User: What chemical problem does a binder face on McrC, the specificity protein of a 5-methylcytosine restriction system from Lachnospiraceae?

Target: MSSGQYYSMESVYESYVAQQMKKVMSPEGWEFSSQDKGHYLFMEPRRQFALRPDIVMKRGERTVILDTKWKSLVDNERVNYGISQADMYQMYAYSKKYNTSEIGLLYPVNDEMRNHKPIRFESGDGTTVNLHFVDVDKIEESLQELKEMQ

Starting minibinder: MKKYLKDSKEQAKIAYKIFKKLFGEDIEKFRKAILSIPDTELTEAVLEVMEKEDPEAYKKFIR

Co-folded model of the target and the binder:
């Protein structure tokens, strides 16, 4: 990271997680792209509203999109665990424009969520969003579940 | 309101860990990263974590 630039925690977290994810996943044969470019929400009258997923990984015909979110979730289903609805719109758009059902949101693990059962959302039309809680002290272990998910 | 303060303290611990992993013992990069955070409440919480967990590093930081 260059000194003298503004740091948001969102970008610091994103950069760190992407860096670690690349180290963990590249030996497994994944092609890795951060801040992916080339896809747009709309194509007419011209290509507009660019999509920029934090992480796109490809291996064979599998495409997995992961987005990092610097937010502490809460164990309260009635408020959707504190998940931003706008973030879910974005994940749905990624799924459709990248033609993949494999979407993940990477939140920092906190005490409240540490031992929570897996949380998964299904659109009913081919989009699946899984939540992953990353422990920055145990990055490789945290990402191992992603390596083994089907 | 109190939930935001609790969240800030947990986030500060995580942020400090990330900064240590990114910058190690390079105090100048550490200083720039911490001071560039626009969230003043988070910045203060990170400095409190540094003072508690790495007091020698904290002394160098405020020097």
């Amino acid at each position: 990271m260059s000194s003298g630039q503004y740091y948001s925690m969102e970008s610091v977290y994103e950069s760190y997680v992407a860096q670690q994810m690349k180290k963990v996943m590249s030996p497994e044969g994944w092609e890795f792209s951060s801040q992916d470019k080339g896809h747009y929400l709309f194509m007419e009258p011209r290509r507009q509203f660019a999509l920029r997923p934090d992480i796109v990984m490809k291996r064979g015909e599998r495409t997995v999109i992961l987005d990092t979110k610097w937010k502490s979730l809460v164990d309260n289903e009635r408020v959707n665990y504190g998940i931003s609805q706008a973030d879910m719109y974005q994940m749905y758009a990624y799924s459709k424009k990248y033609n993949t059902s494999e979407i993940g949101l990477l939140y920092p693990v906190n005490d409240e969520m540490r031992n929570h059962k897996p949380i998964r959302f299904e659109s009913g039309d081919g989009t699946t969003v899984n939540l992953h809680f990353v422990d920055v002290d145990k990055i490789e272990e945290s990402l191992q579940e992603l390596k083994e998910m089907q | 309101m109190k939930k935001y303060l609790k969240d800030s303290k947990e986030q500060a611990k995580i942020a400090y860990k990330i900064f240590k992993k990114l910058f190690g013992e390079d105090i100048e990069k550490f200083r720039k990263a911490i001071l560039s955070i626009p969230d003043t409440e988070l910045t203060e919480a990170v400095l409190e974590v540094m003072e508690k967990e790495d007091p020698e590093a904290y002394k160098k930081f405020i020097r």

Expert: It must cover a surface that is part oily, part charged. The target presents M9, Y16, W70 and V136, the acidic D111, E112 and D137, and a loop around Y7. The binder's first helix lies across the hydrophobic and acidic residues, and its second meets that loop. All structures and outcomes here are computed predictions, not assay measurements.

User: What does D7E+K17R do? Binder D7 grazes target S72, while K17 touches target V136 and forms a salt bridge with D137.

Expert: The score is about level, so the starting design stays the parent, the best so far on which each variant is built. R17 keeps the salt bridge but leaves V136, and E7 still grazes S72. Preserving both charges probably preserves most of the chemistry.

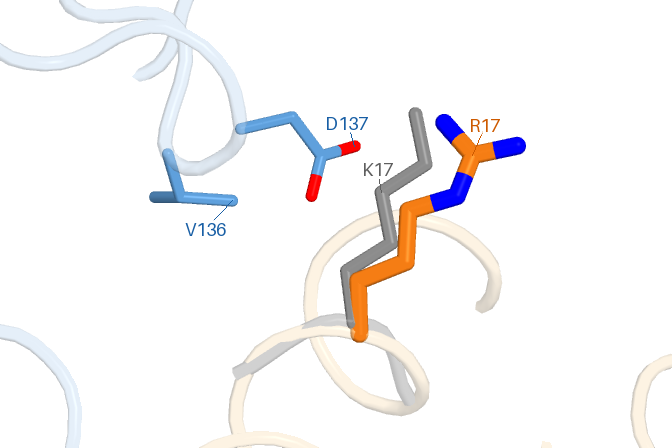
K17R near target V136 and D137, with the old side chain gray, the new one orange and target residues blue. Throughout, dashed lines are the polar contacts of just the one model drawn; the description keeps to bonds found in a majority of the models.

User: And D7N+A33Y? Besides D7's light contact, binder A33 rests against target Y7.

Expert: This variant is superior by the score and becomes the parent. Y33 reaches target M1 as well as Y7, while binder N7 has no steady partner and S36 stops packing against Y7. The ring may add useful surface, though removing D7's charge could also matter.

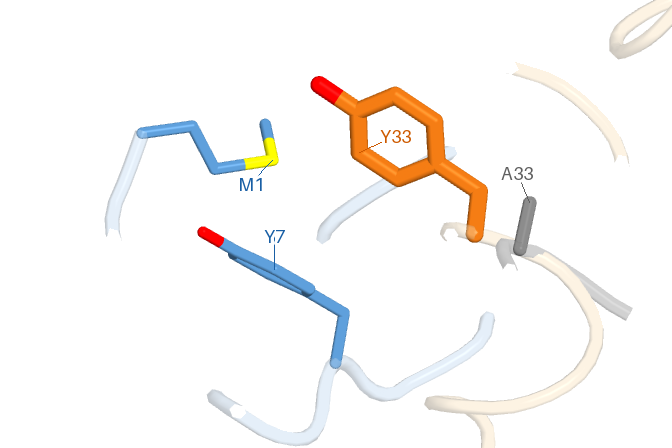
A33Y with target M1 and Y7.

User: Next is E10I+A15L+I37V. Binder E10 touches target N110 and hydrogen-bonds to D111's backbone, despite their like charges. A15 sits against target M9 and W70, and I37 brushes Y7.

Expert: It is inferior by the score and is dropped. No reliable binding arrangement emerges. Isoleucine cannot make E10's side-chain hydrogen bond, and leucine may crowd A15's space, but the causes cannot be separated.

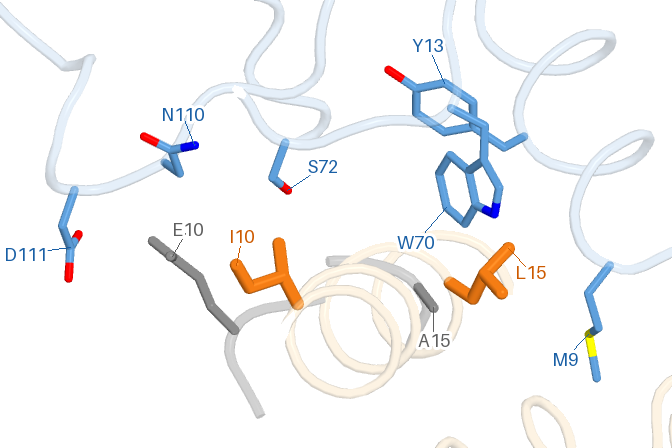
A15L and E10I with target M9, W70, N110 and D111.

User: What about S36K+L42K? Binder S36 touches target Y6 and shares a backbone hydrogen bond with Y7; L42 meets target M9.

Expert: The score hardly moves, and the parent stays. K36 lies against Y7 without that bond, and K42 only skims target M9 and E10. Binder A15 loses M9, but N7, I18 and I37 pick up target S72, V12 and S8 respectively, perhaps compensating.

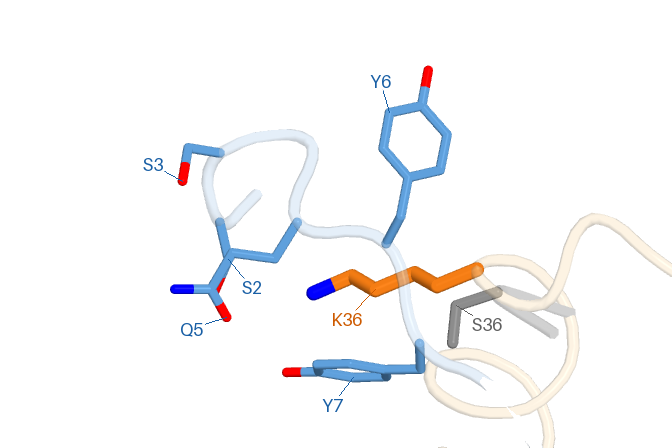
S36K beside target Y6 and Y7.

User: How does K17L+I37L fare? K17 pairs with target D137 and touches V136, while I37 brushes target Y7.

Expert: By the score it is inferior, so neither change is kept. L17 touches D137 but cannot form a salt bridge. L37 reaches target M9, and binder A15 loses W70. Since arginine is tolerated at 17, the missing positive charge is a plausible cause.

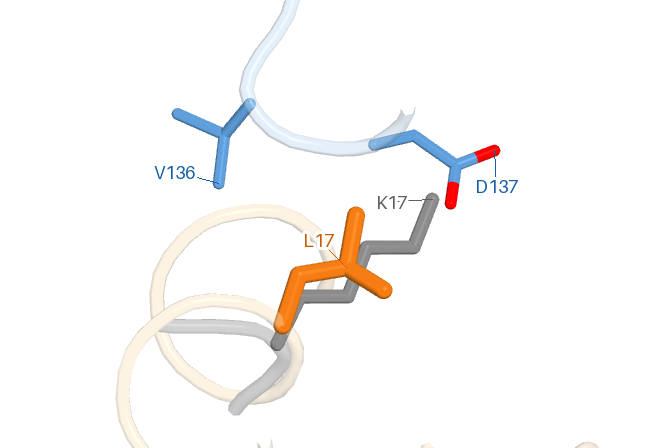
K17L with target V136 and D137.

User: Consider A15N+K32R. A15 nestles against target M9 and W70; K32 skims target M1, S2 and S3.

Expert: The result is far inferior by the score, with no trustworthy pose, and is discarded. Both leucine and asparagine at 15 accompany an uncertain pose, suggesting room only for something small, though neither change appears alone.

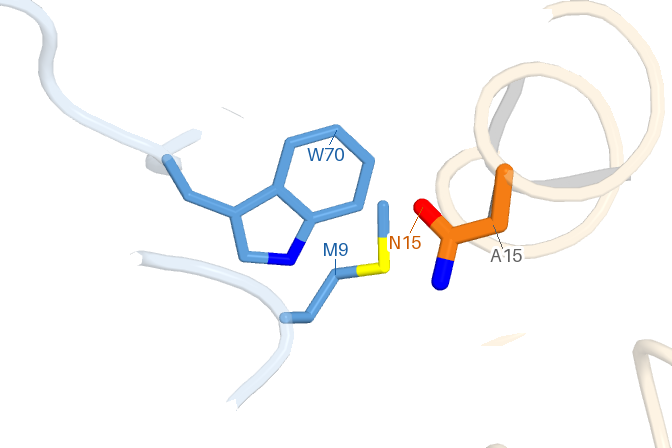
A15N near target M9 and W70, with the variant overlaid on the earlier design's pose.

User: What happens with S36G+I37L+P38D? S36 touches target Y6 and bonds to Y7's backbone, while I37 and P38 only graze Y7.

Expert: Superior by the score, this becomes the parent. G36 keeps the backbone bond, L37 reaches target M9, and D38 contacts Y7 and S8 while adding another backbone bond to Y7. Binder K21 also gains a salt bridge to target D137. Replacing proline frees a backbone NH, which may help, but credit belongs to the set.

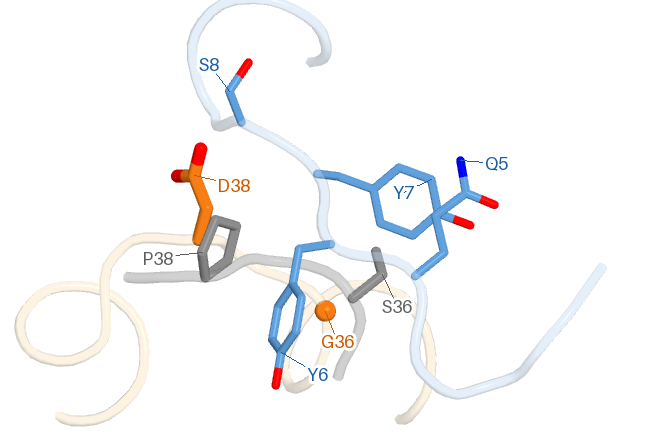
S36G and P38D along target Y6, Y7 and S8.

User: And F19M+L22Y? Binder F19 leans on target M9, and L22 on target Y16.

Expert: The variant is inferior by the score and is set aside. Y22 touches target V12 and Y16 and hydrogen-bonds to S15, but M19 scarcely reaches M9, and binder K21 loses D137. Those losses may outweigh the tyrosine's gains.

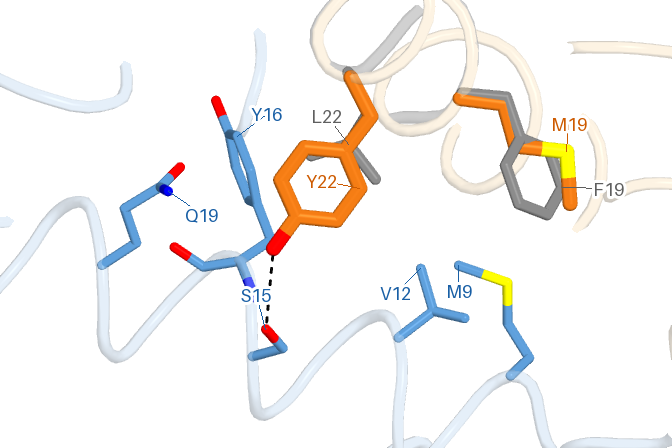
L22Y and F19M with target M9, V12, S15 and Y16.

User: What of E10K+F19V? E10 bonds to target D111's backbone, close to its negative charge, and F19 contacts target M9.

Expert: It comes out far inferior by the score, lacks a dependable pose and is not kept. Lysine looks attractive beside an acid, but cannot accept a hydrogen bond as glutamate can. Valine may also be too short to reach M9.

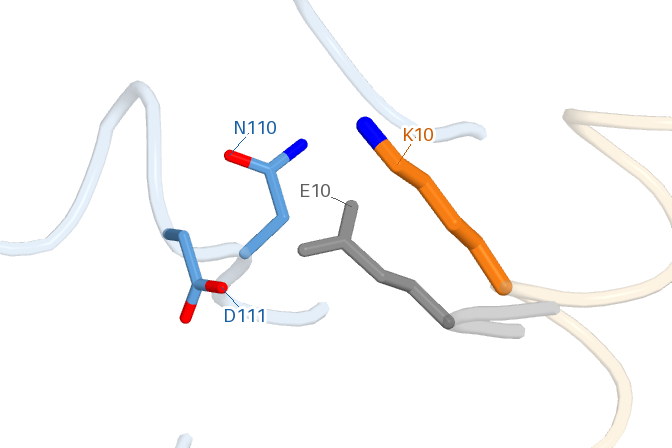
E10K beside target N110 and D111.

User: What does N7I do alone? In this parent, binder N7 touches target S72.

Expert: The score is essentially unchanged, as is the parent. I7 makes no steady contact, suggesting that touching S72 from here contributes little.

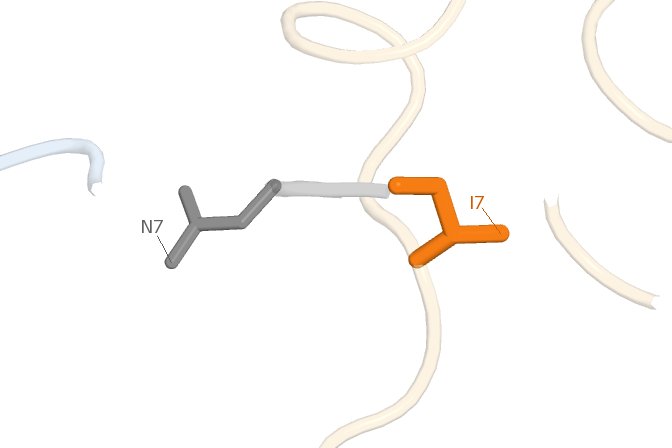
N7I, with the old binder overlaid on the new pose and no target residue near enough to draw.

User: How about I18H+L37V? Binder I18 lies among target M9, Y16 and V136, and L37 touches M9.

Expert: By the score this is far inferior, and it is dropped. Its placement is uncertain. Polar histidine probably suits that hydrophobic patch poorly, although shortening L37 could contribute.

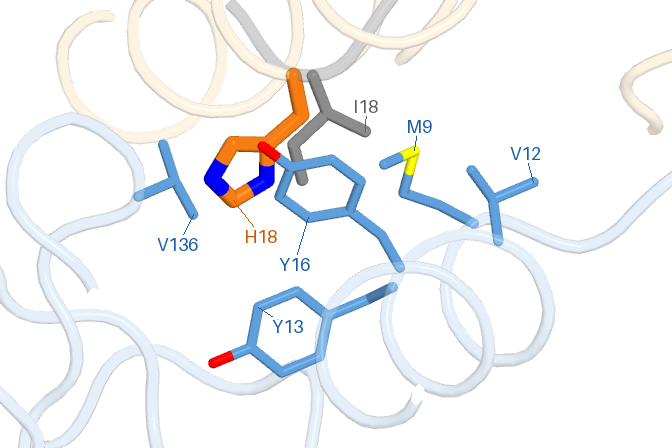
I18H among target M9, Y16 and V136, with the variant overlaid on the earlier design's pose.

User: Then K32F+G36Y? K32 contacts target M1, and G36 bonds to target Y7 through the backbone.

Expert: The two designs score about equally, so the parent stands. Y36 keeps the bond and adds packing with target S3, Y6 and Y7. F32 only brushes Y7, and binder K21 stops packing against D137. Position 36 seems to accept very different sizes.

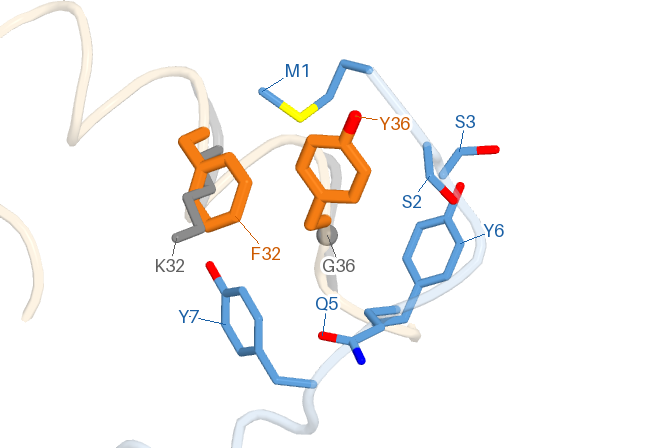
G36Y and K32F with target M1, S3, Y6 and Y7.

User: What follows from I14S+D38N? Binder I14 touches target W70 and V136; D38 contacts target Y7 and S8 and bonds to Y7's backbone.

Expert: There is no real difference by the score, and neither change is adopted. N38 reproduces D38's contacts, so its charge looks dispensable. S14 retains only W70. Binder K21 trades D137 for V136, and E10 gains target N110.

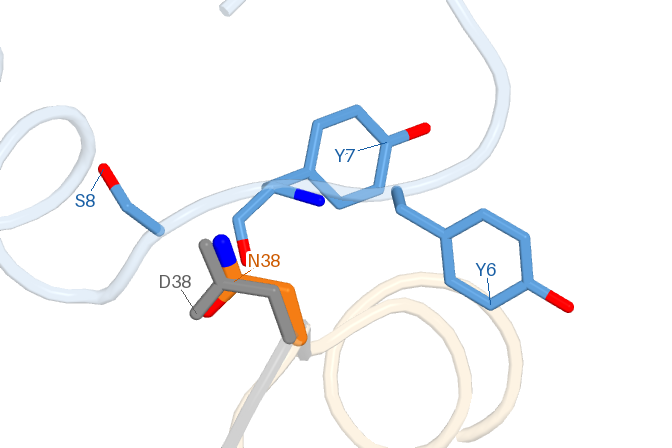
D38N with target Y6, Y7 and S8.

User: And Q11M? Binder Q11 rests on target W70.

Expert: This single change is superior by the score and carries forward. M11 keeps W70 and adds target K71, S72 and P108. A flexible, nonpolar side chain probably fills this spot without the cost of burying an amide.

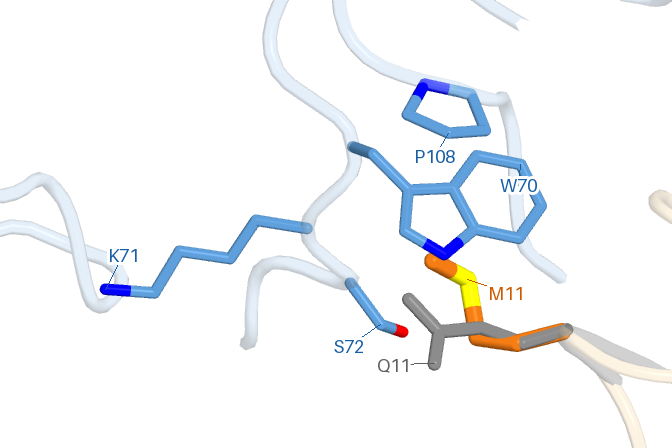
Q11M with target W70, K71, S72 and P108.

User: What about F19L+Y33G? F19 meets target M9, and Y33 lies against target Y7.

Expert: The pair is superior by the score, giving a new parent. L19 holds M9, and the backbones of binder G33 and K32 both hydrogen-bond to Y7. Binder E10 gains target N110, while I14 loses V136. Tyrosine and glycine at 33 each appear in an improvement, perhaps by engaging Y7 in different ways, but neither is isolated.

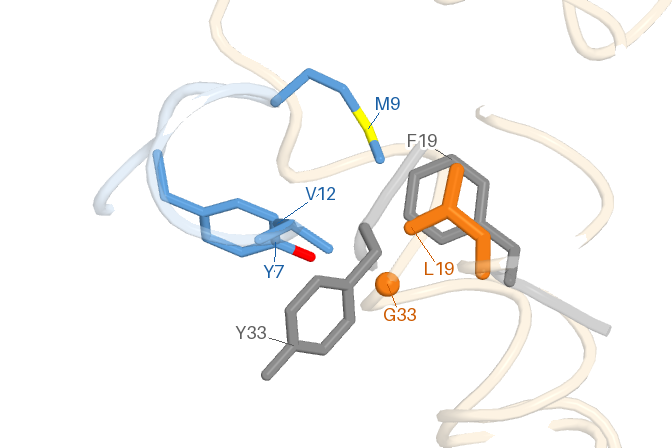
Y33G and F19L with target Y7, M9 and V12.

User: How does E10R+I18V compare? E10 touches target N110 and D111 and bonds to D111's backbone. I18 contacts target M9, Y13, Y16 and V136.

Expert: It is inferior by the score, so the parent remains. R10 keeps only N110, V18 loses Y13, and binder M11 loses target P108. Both the missing hydrogen bond and the thinner packing could be responsible.

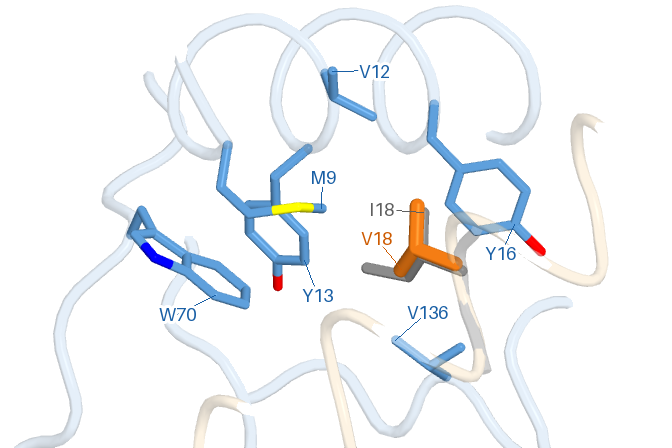
I18V among target M9, Y13, Y16 and V136.

User: And L22M+A57T? L22 rests on target Y16, while binder A57 has no steady target contact.

Expert: The score rates it superior, and both changes stay. M22 still touches Y16, T57 remains out of steady contact, and binder D38 gains target Y6. These contacts do not clearly explain the improvement.

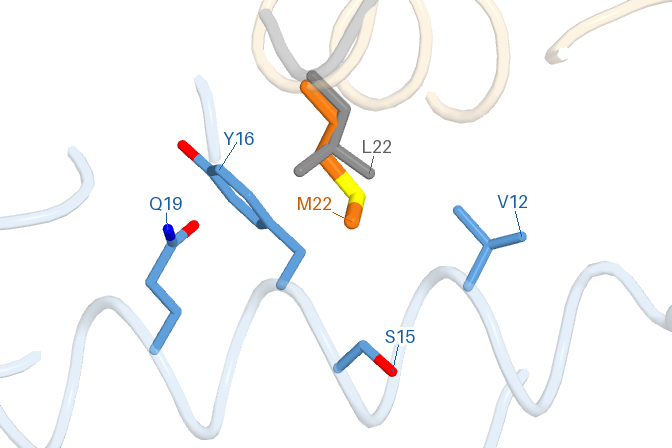
L22M with target V12, S15 and Y16.

User: Which design is best overall?

Expert: That last variant, which is far superior to the start by the score and has a confidently predicted interface. It carries D7N+Q11M+F19L+L22M+A33G+S36G+I37L+P38D+A57T.

Final binder: MKKYLKNSKEMAKIAYKILKKMFGEDIEKFRKGILGLDDTELTEAVLEVMEKEDPETYKKFIR

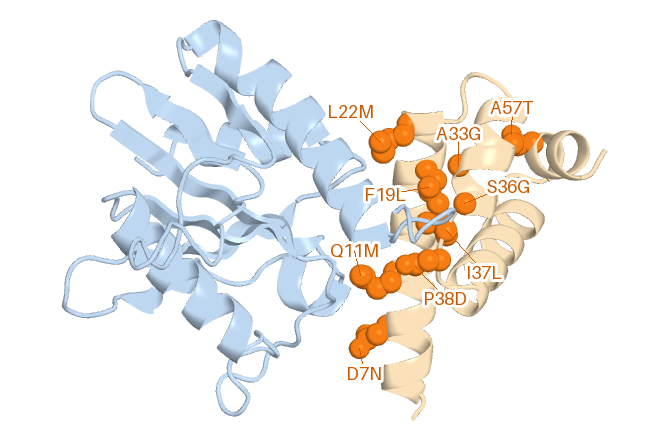
The whole final complex, with the target pale blue, the binder pale orange and side chains differing from the start shown as orange spheres.

User: What does this target want from a binder?

Expert: The predictions favor a nonpolar face on the first helix: methionine at 11 against target W70 and P108, small alanine at 15, isoleucine at 18 among target M9, Y13, Y16 and V136, leucine at 19 on M9, and methionine at 22 on Y16. Only M11's benefit is shown in isolation.

Around that face, they favor keeping binder E10 bonded to target D111's backbone and a positive residue at 17 facing D137; binder K3 also pairs with target E112. Target Y7 is held by backbone hydrogen bonds from binder 32, 33, 36 and 38, with glycine suiting 33, a non-proline residue suiting 38, and L37 reaching target M9. Binder positions 7, 14 and 36 appear more permissive.

The predictions argue against replacing E10, enlarging A15, removing the charge at 17, making 18 smaller or polar, or putting valine at 19 or 37, though each of these warnings rests on combined changes.